Edits to a minibinder against an HTH marR-type domain protein

The target is an HTH marR-type domain-containing protein from Actinomycetes.

Target sequence: MTTGARYDGTLEDGMAHQLRRASQAVNASWQQRSGDLTPPQFAVLHVLGEHGDLDQKTLGSLAAVDRSTLTPLLDRLVARGLITKSTDPHNRRRQLVTLTPAGHERAALGRRQAQETSRWIEELLGPERLATLTLLLKELGDAGRDQQPQ

Starting binder, 71 residues: SKEIIKRALEKALDNPEFYFFLFSVPGNPKLMEPLIEVLKARGYSDEQIKKFIELLKEGKPYSEIKKALKQ

Folding the sequences together gives this model.
Amino acid sequence: MTTGARYDGTLEDGMAHQLRRASQAVNASWQQRSGDLTPPQFAVLHVLGEHGDLDQKTLGSLAAVDRSTLTPLLDRLVARGLITKSTDPHNRRRQLVTLTPAGHERAALGRRQAQETSRWIEELLGPERLATLTLLLKELGDAGRDQQPQ
Amino acid sequence: SKEIIKRALEKALDNPEFYFFLFSVPGNPKLMEPLIEVLKARGYSDEQIKKFIELLKEGKPYSEIKKALKQ
């Protein structure tokens, strides 16, 4: 039974809905250019390249990949020879994640491919609006993380 | 104006979680000029800035670029 309480226009205009639509568009553009890495897979490789070896908890936080997604994602990257996982010899409950040489090369390629993903966005919005959007999204993301229970 | 772009670039240089913004720079002259100005303001020489941009174009992470410039 259809009612007037559906609020389809409000959902489409709401910030959260537009954020989801924008994320889908950016991810599709990335996937078209990258081909063999998903955006979260690239984020993991990039973060490891920037920070060096990391435990899984820190890696998930920095790469913005939730725990339930991260573990199977890491297993797929291990299977591709891009990372290794090992137990921390000083804390057996801690797993360390390390880029392989192939992982370093793929991360570098991904960083170059990001230029293509960003170009169409810059052409659409212009550099000032792109910078503004990026700063606002960082502010929103930081505030959400600070509000998470420990 | 260039001020908002420079602010975003400074955040990217100072914050590992924000470094994804630097991916936008090598393909965009309108972002490249403000980056050069930010790097000059941070005390990098013209030679260091040229090396910075070269390594960024190669896909090097910022942490590796900083190490290469400190030799």

The structures and binding effects here are all model predictions, and experiments might show something different.

1. The binder's I5 rests on target P127 and E128, its G59 backbone hydrogen-bonds to target R111, and its P61 lies against target G49, E50 and R111. Is any binding penalty predicted from I5V/G59Q/P61D? Yes, a large one, so the starting design remains the incumbent. The variant has no reliable pose, though an aspartate near target E50 could plausibly be repelled.

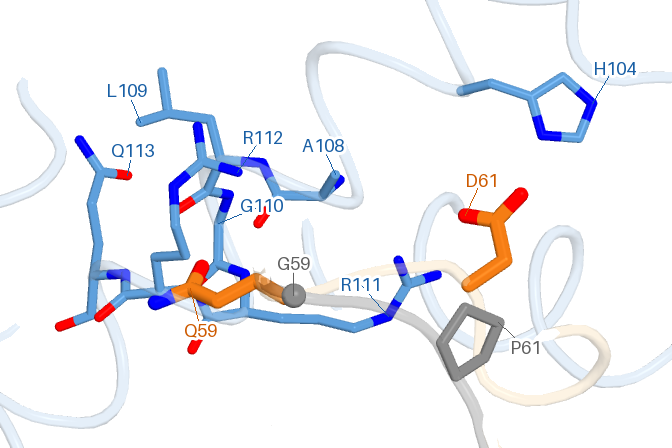
P61D and G59Q laid onto the earlier pose near target R111 and R112, with old side chains gray, new ones orange and target residues blue. In every panel, a dashed line is a polar contact in that particular model; a bond that most other predictions lack is treated as absent in the text.

2. What's the predicted binding outcome of G59V alone, where the binder's glycine offers target R111 only a backbone hydrogen bond? A reduction, and the edit is dropped. Valine keeps the bond and leans on target R111 and R112. Elsewhere, binder F20 gains target A114 while binder P26 loses target Q115. The branched side chain may strain this loop, but the contacts give no clear explanation.

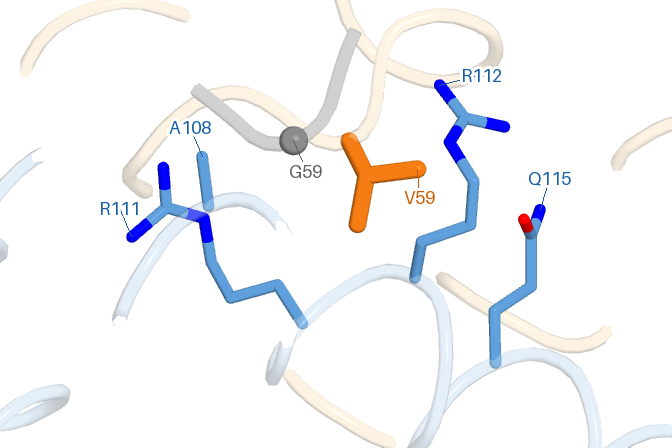
G59V beside target R111 and R112.

3. Binder S24 hydrogen-bonds to target S118, while the backbones of binder E58 and Y62 bond to target R112 and E50, respectively. Plainly, is S24Q/E58F/Y62W predicted to help or harm binding? It harms, severely, and the incumbent stays. No trustworthy pose emerges. All three side chains grow, so crowding is one possible cause.

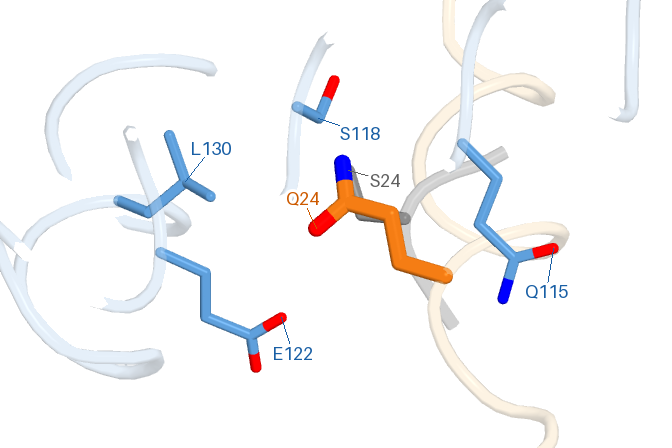
S24Q near target Q115, S118 and E122.

4. Binder E17 touches target L62 and forms a salt bridge with R145, but sits near the like-charged D142. Binder F23 contacts target F42, R111 and A114, and S24 bonds to target S118. What happens to predicted affinity when E17S/F23Y/S24A is introduced? It rises, making this the incumbent. S17 hydrogen-bonds to target H51, Y23 keeps R111, and A24 only grazes S118. Relief of charge repulsion may contribute, as may alanine's preference for helices, but no edit can be credited separately.

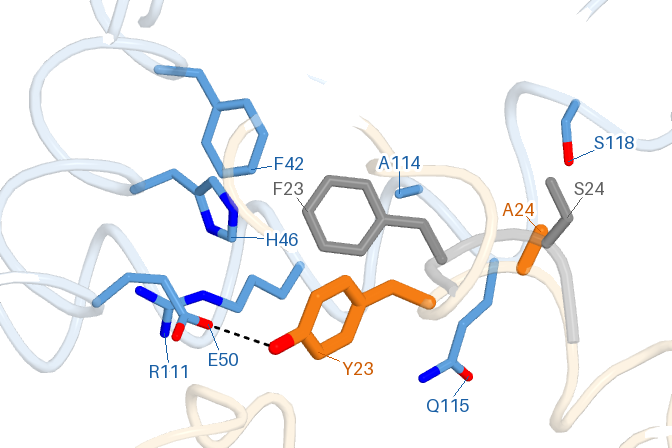
F23Y and S24A near target F42, R111, A114 and S118.

5. Binder Y23 leans on target R111, L31 on target P127, and P61 on target G49, E50 and R111. Could you tell me how modelled binding shifts, if at all, with Y23W/L31V/P61L? It shifts downward, and the edits are discarded. V31 and L61 keep their partners, but W23 finds no stable contact. Binder F20 loses target F42, and binder Y62 and S63 lose their backbone bonds to target E50. Tryptophan may be too bulky here.

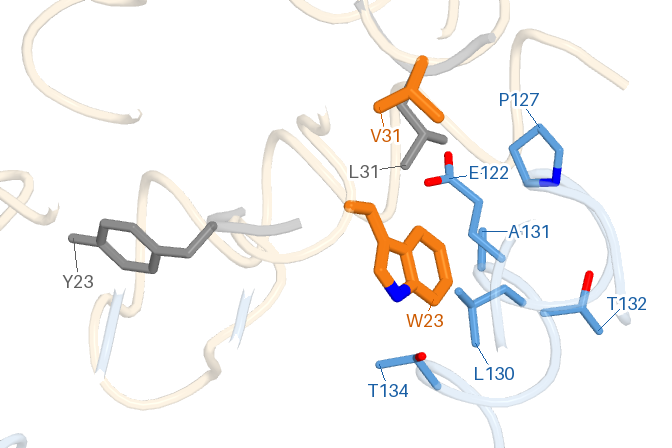
Y23W and L31V, with the old binder laid onto the new pose and target P127, L130 and A131 drawn.

6. Binder S17 bonds to target H51, P26 touches target Q115, and P61 still meets target G49, E50 and R111. Any predicted penalty from S17D/P26E/P61V? Yes, a heavy one, so the incumbent stands. E26 forms a salt bridge with target R119 and V61 keeps the proline's partners, but D17 gives up H51 and merely brushes target K138 and R145. Removing two prolines may loosen the loops more than a salt bridge can repay.

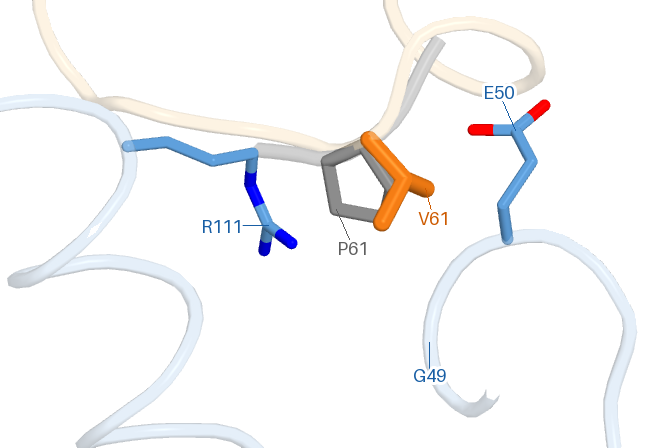
P61V beside target G49, E50 and R111.

7. Binder S1 grazes target E128, R7 rests on target L135, and A24 grazes target S118. What's the computed binding outcome of S1M/R7I/A24D? A large reduction, and nothing is kept. M1 gains contact and a backbone bond with E128, and D24 hydrogen-bonds to S118, but I7 hardly reaches L135. Binder I4 loses target T132, and binder P61 loses target G49 and E50. A weaker grip by the first helix, or the cost of burying an aspartate, could be responsible.

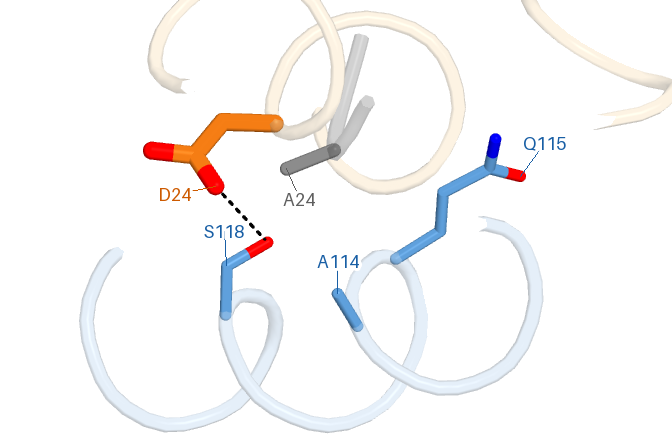
A24D near target A114, Q115 and S118.

8. In the incumbent, P16 touches target E50, F21 touches target L130, and P61 lies against target G49, E50 and R111. Is P16V/F21S/P61V expected to help or harm binding? It harms, and is set aside. V16 adds target H51 and V61 retains the old contacts, while S21 has no lasting partner. Trading a large hydrophobic ring for a small polar group probably leaves a gap.

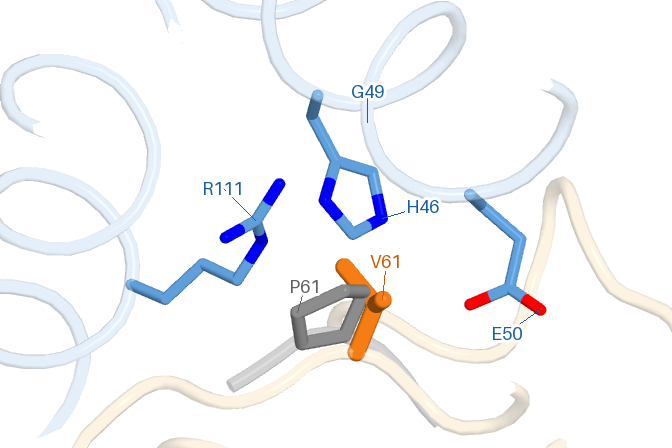
P61V with target H46, G49, E50 and R111.

9. Binder S17 bonds to target H51, F18 now has no consistent target partner, and P61 keeps its three neighbors. What happens to predicted affinity with S17H/F18D/P61W? It falls, leaving the incumbent in place. H17 keeps the bond and adds target L62, D18 forms a salt bridge with target K138, and W61 extends to target H46 and A107. Binder E58 loses its backbone bond to target R112, but the mostly richer contacts do not explain the decline.

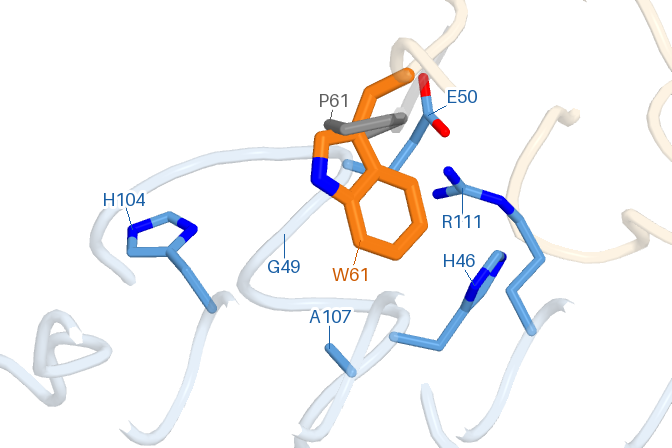
P61W among target H46, G49, E50, A107 and R111.

10. How does modelled binding shift, if at all, with F18M alone, replacing a binder ring that makes no dependable target contact? It shifts upward, giving a new incumbent. M18 settles against target K138, binder F20 gains target R111, and binder S63 gains a hydrogen bond to target E50. Flexible methionine probably fits along the lysine's hydrocarbon stem better than a rigid ring does.

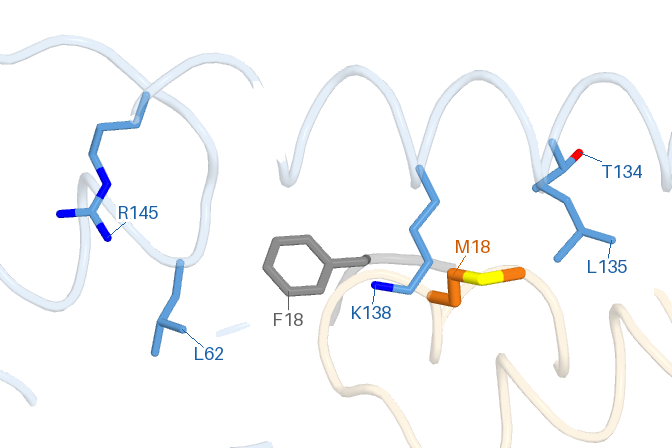
F18M near target T134, L135 and K138.

11. Binder Y23 now hydrogen-bonds to target E50 and leans on R111, the G59 backbone bonds to target R111, and K70 has no regular target contact. Any predicted penalty from Y23L/G59V/K70E? None; it's a bonus, and all three edits enter the incumbent. L23 nestles against target A114 and Q115, bonding to Q115 through its backbone. V59 keeps its bond and adds contact with target R111 and R112, while E70 stays unengaged. Binder N15 also gains a bond to target K138. Since G59V alone was unfavorable in round 2, either its effect depends on its surroundings or the other edits outweigh it.

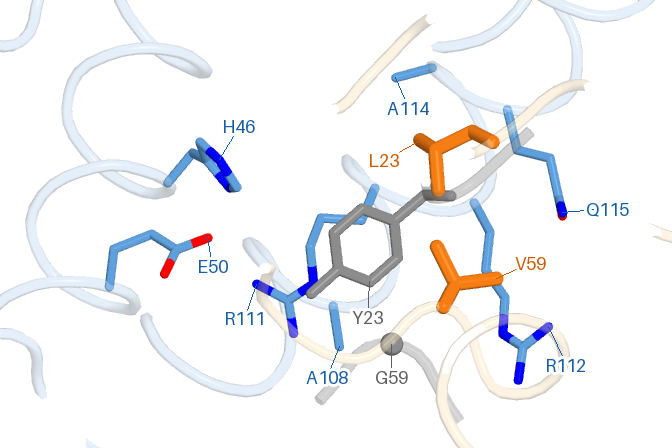
Y23L and G59V near target R111, R112, A114 and Q115.

12. Binder I5 rests on target P127 and E128, A8 on target A131 and L135, and A24 on target S118. What's the expected binding outcome of I5T/A8S/A24G? A steep reduction, so the incumbent stays. T5 hydrogen-bonds to E128, but S8 and G24 only skim the target. Binder I4 and R7 both lose target L135, and I4 also loses T132. Polar groups probably suit this largely hydrophobic patch poorly, and glycine may weaken the second helix.

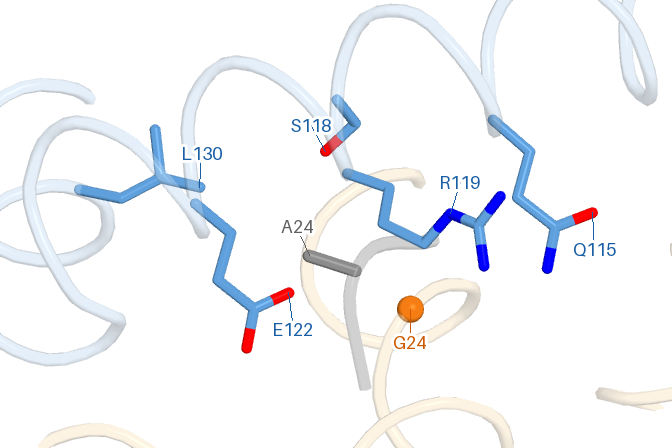
A24G near target Q115, S118 and E122.

13. Binder R7 touches target L135, K11 touches target L135 and K138, and P61 now touches only target R111. Does R7K/K11R/P61I help or harm predicted binding? It harms greatly, and is discarded. With no credible pose, contacts cannot say why, but preserving the charges is not enough to protect this combination.

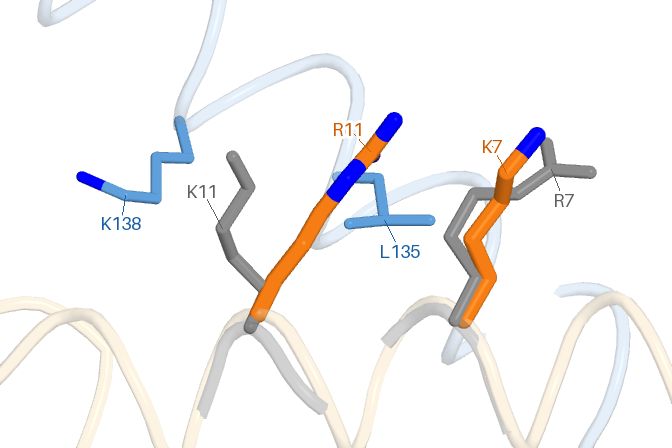
R7K and K11R laid onto the earlier pose beside target L135 and K138.

14. Binder L23 meets target A114 and Q115, P61 meets target R111, and S63 hydrogen-bonds to target E50. What happens to computed affinity when L23N/P61W/S63H is introduced? It falls, and the incumbent remains. N23 adds hydrogen bonds to target R111 and Q115 but leaves A114, while W61 and H63 both broaden their contacts. Binder N15, M18 and A24 lose links to target K138, T134 and S118, respectively. The new polar bonds may not repay the lost hydrophobic fit.

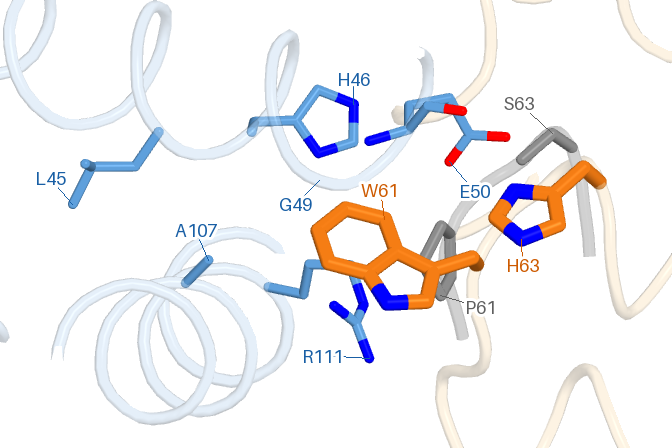
P61W and S63H near target H46, G49, E50 and R111.

15. Binder I5 lies against target P127 and E128, R7 lies against target L135, and K60 grazes target R111. Can you say how predicted binding shifts with I5L/R7I/K60A? Sharply downward, so nothing carries forward. Each new residue keeps its predecessor's partners, yet binder I4, K11 and A24 lose target T132, K138 and S118, respectively. Altered side-chain shapes may unseat the first helix slightly.

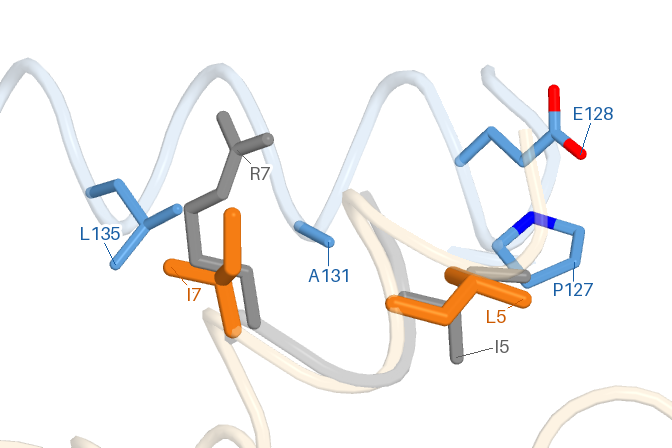
I5L and R7I beside target P127, E128 and L135.

16. Binder R7 rests on target L135, N28 hydrogen-bonds to target E122, and V59 contacts target R111 and R112. Any modelled penalty from R7W/N28M/V59F? Yes, a large one, and the incumbent holds. W7 keeps L135, M28 trades its bond for contact with target E122, G126 and P127, and F59 adds target Q115. Binder I4 again loses target T132, and binder K11 and N15 lose links to target K138. The added bulk may displace those neighbors.

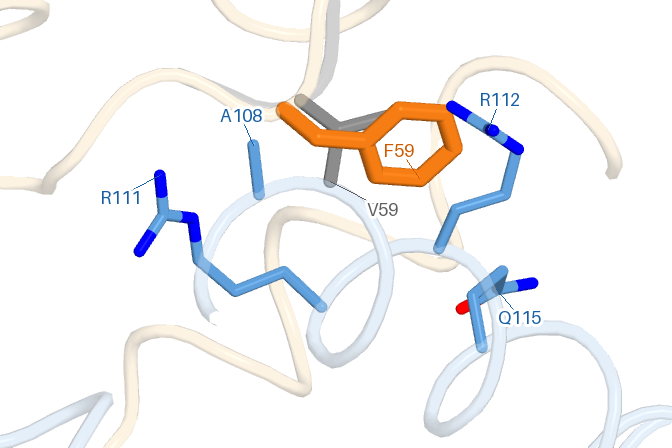
V59F near target R111, R112 and Q115.

17. What's the predicted outcome of L23M, where the binder's leucine sits on target A114 and Q115 and bonds to Q115 through its backbone? No meaningful shift, so leucine stays. M23 keeps those contacts and adds target R111. Binder F20 gains target T117, S118 and I121, while binder Y19 loses target H46 and R111, and binder N15 loses its K138 bond. The gains and losses seem to cancel.

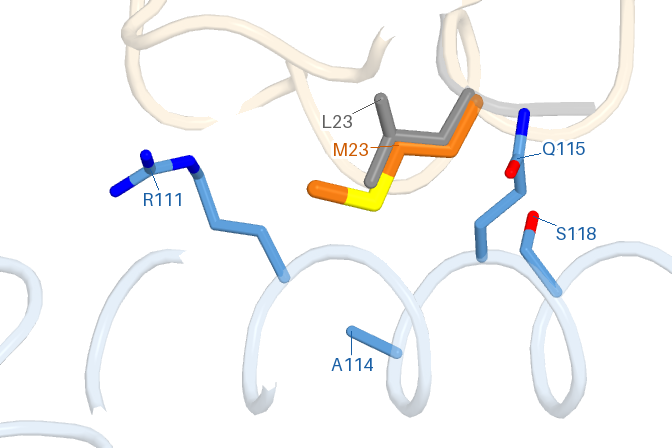
L23M among target R111, A114, Q115 and S118.

The best design overall comes from round 11. It differs from the start by E17S/F18M/F23L/S24A/G59V/K70E and is predicted to bind far better, in a confidently modelled pose.

Final sequence: SKEIIKRALEKALDNPSMYFFLLAVPGNPKLMEPLIEVLKARGYSDEQIKKFIELLKEVKPYSEIKKALEQ

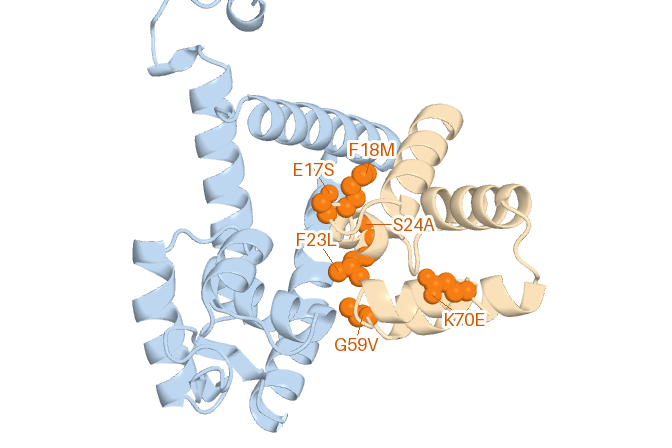
The whole final complex, with the target pale blue, the binder pale orange and side chains that differ from the start as orange spheres.

What does this target want from a binder? The predictions favor a close, mostly hydrophobic fit along its P127–K138 stretch, supplied by binder I4, I5, A8 and F21, with R7 and K11 lying against target L135. Flexible methionine at binder position 18, beside target K138, is the one edit that helps in isolation.

Around target A114–S118, the predictions favor leucine or methionine at binder position 23 and alanine at 24, alongside the F20 ring. Hydrogen bonds complete the interface, from binder N15 to target K138, N28 to target E122, the V59 backbone to target R111, and the Y62 backbone and S63 to target E50.

They favor leaving binder I5, R7 and P61 alone, since every variant changing them fares worse, although always with other edits present. The same caution applies to avoiding acidic residues at binder positions 17 and 18, and tryptophan or asparagine at 23. Extra bulk, salt bridges and hydrogen bonds are no guarantee of better predicted binding, especially when existing contacts slip elsewhere.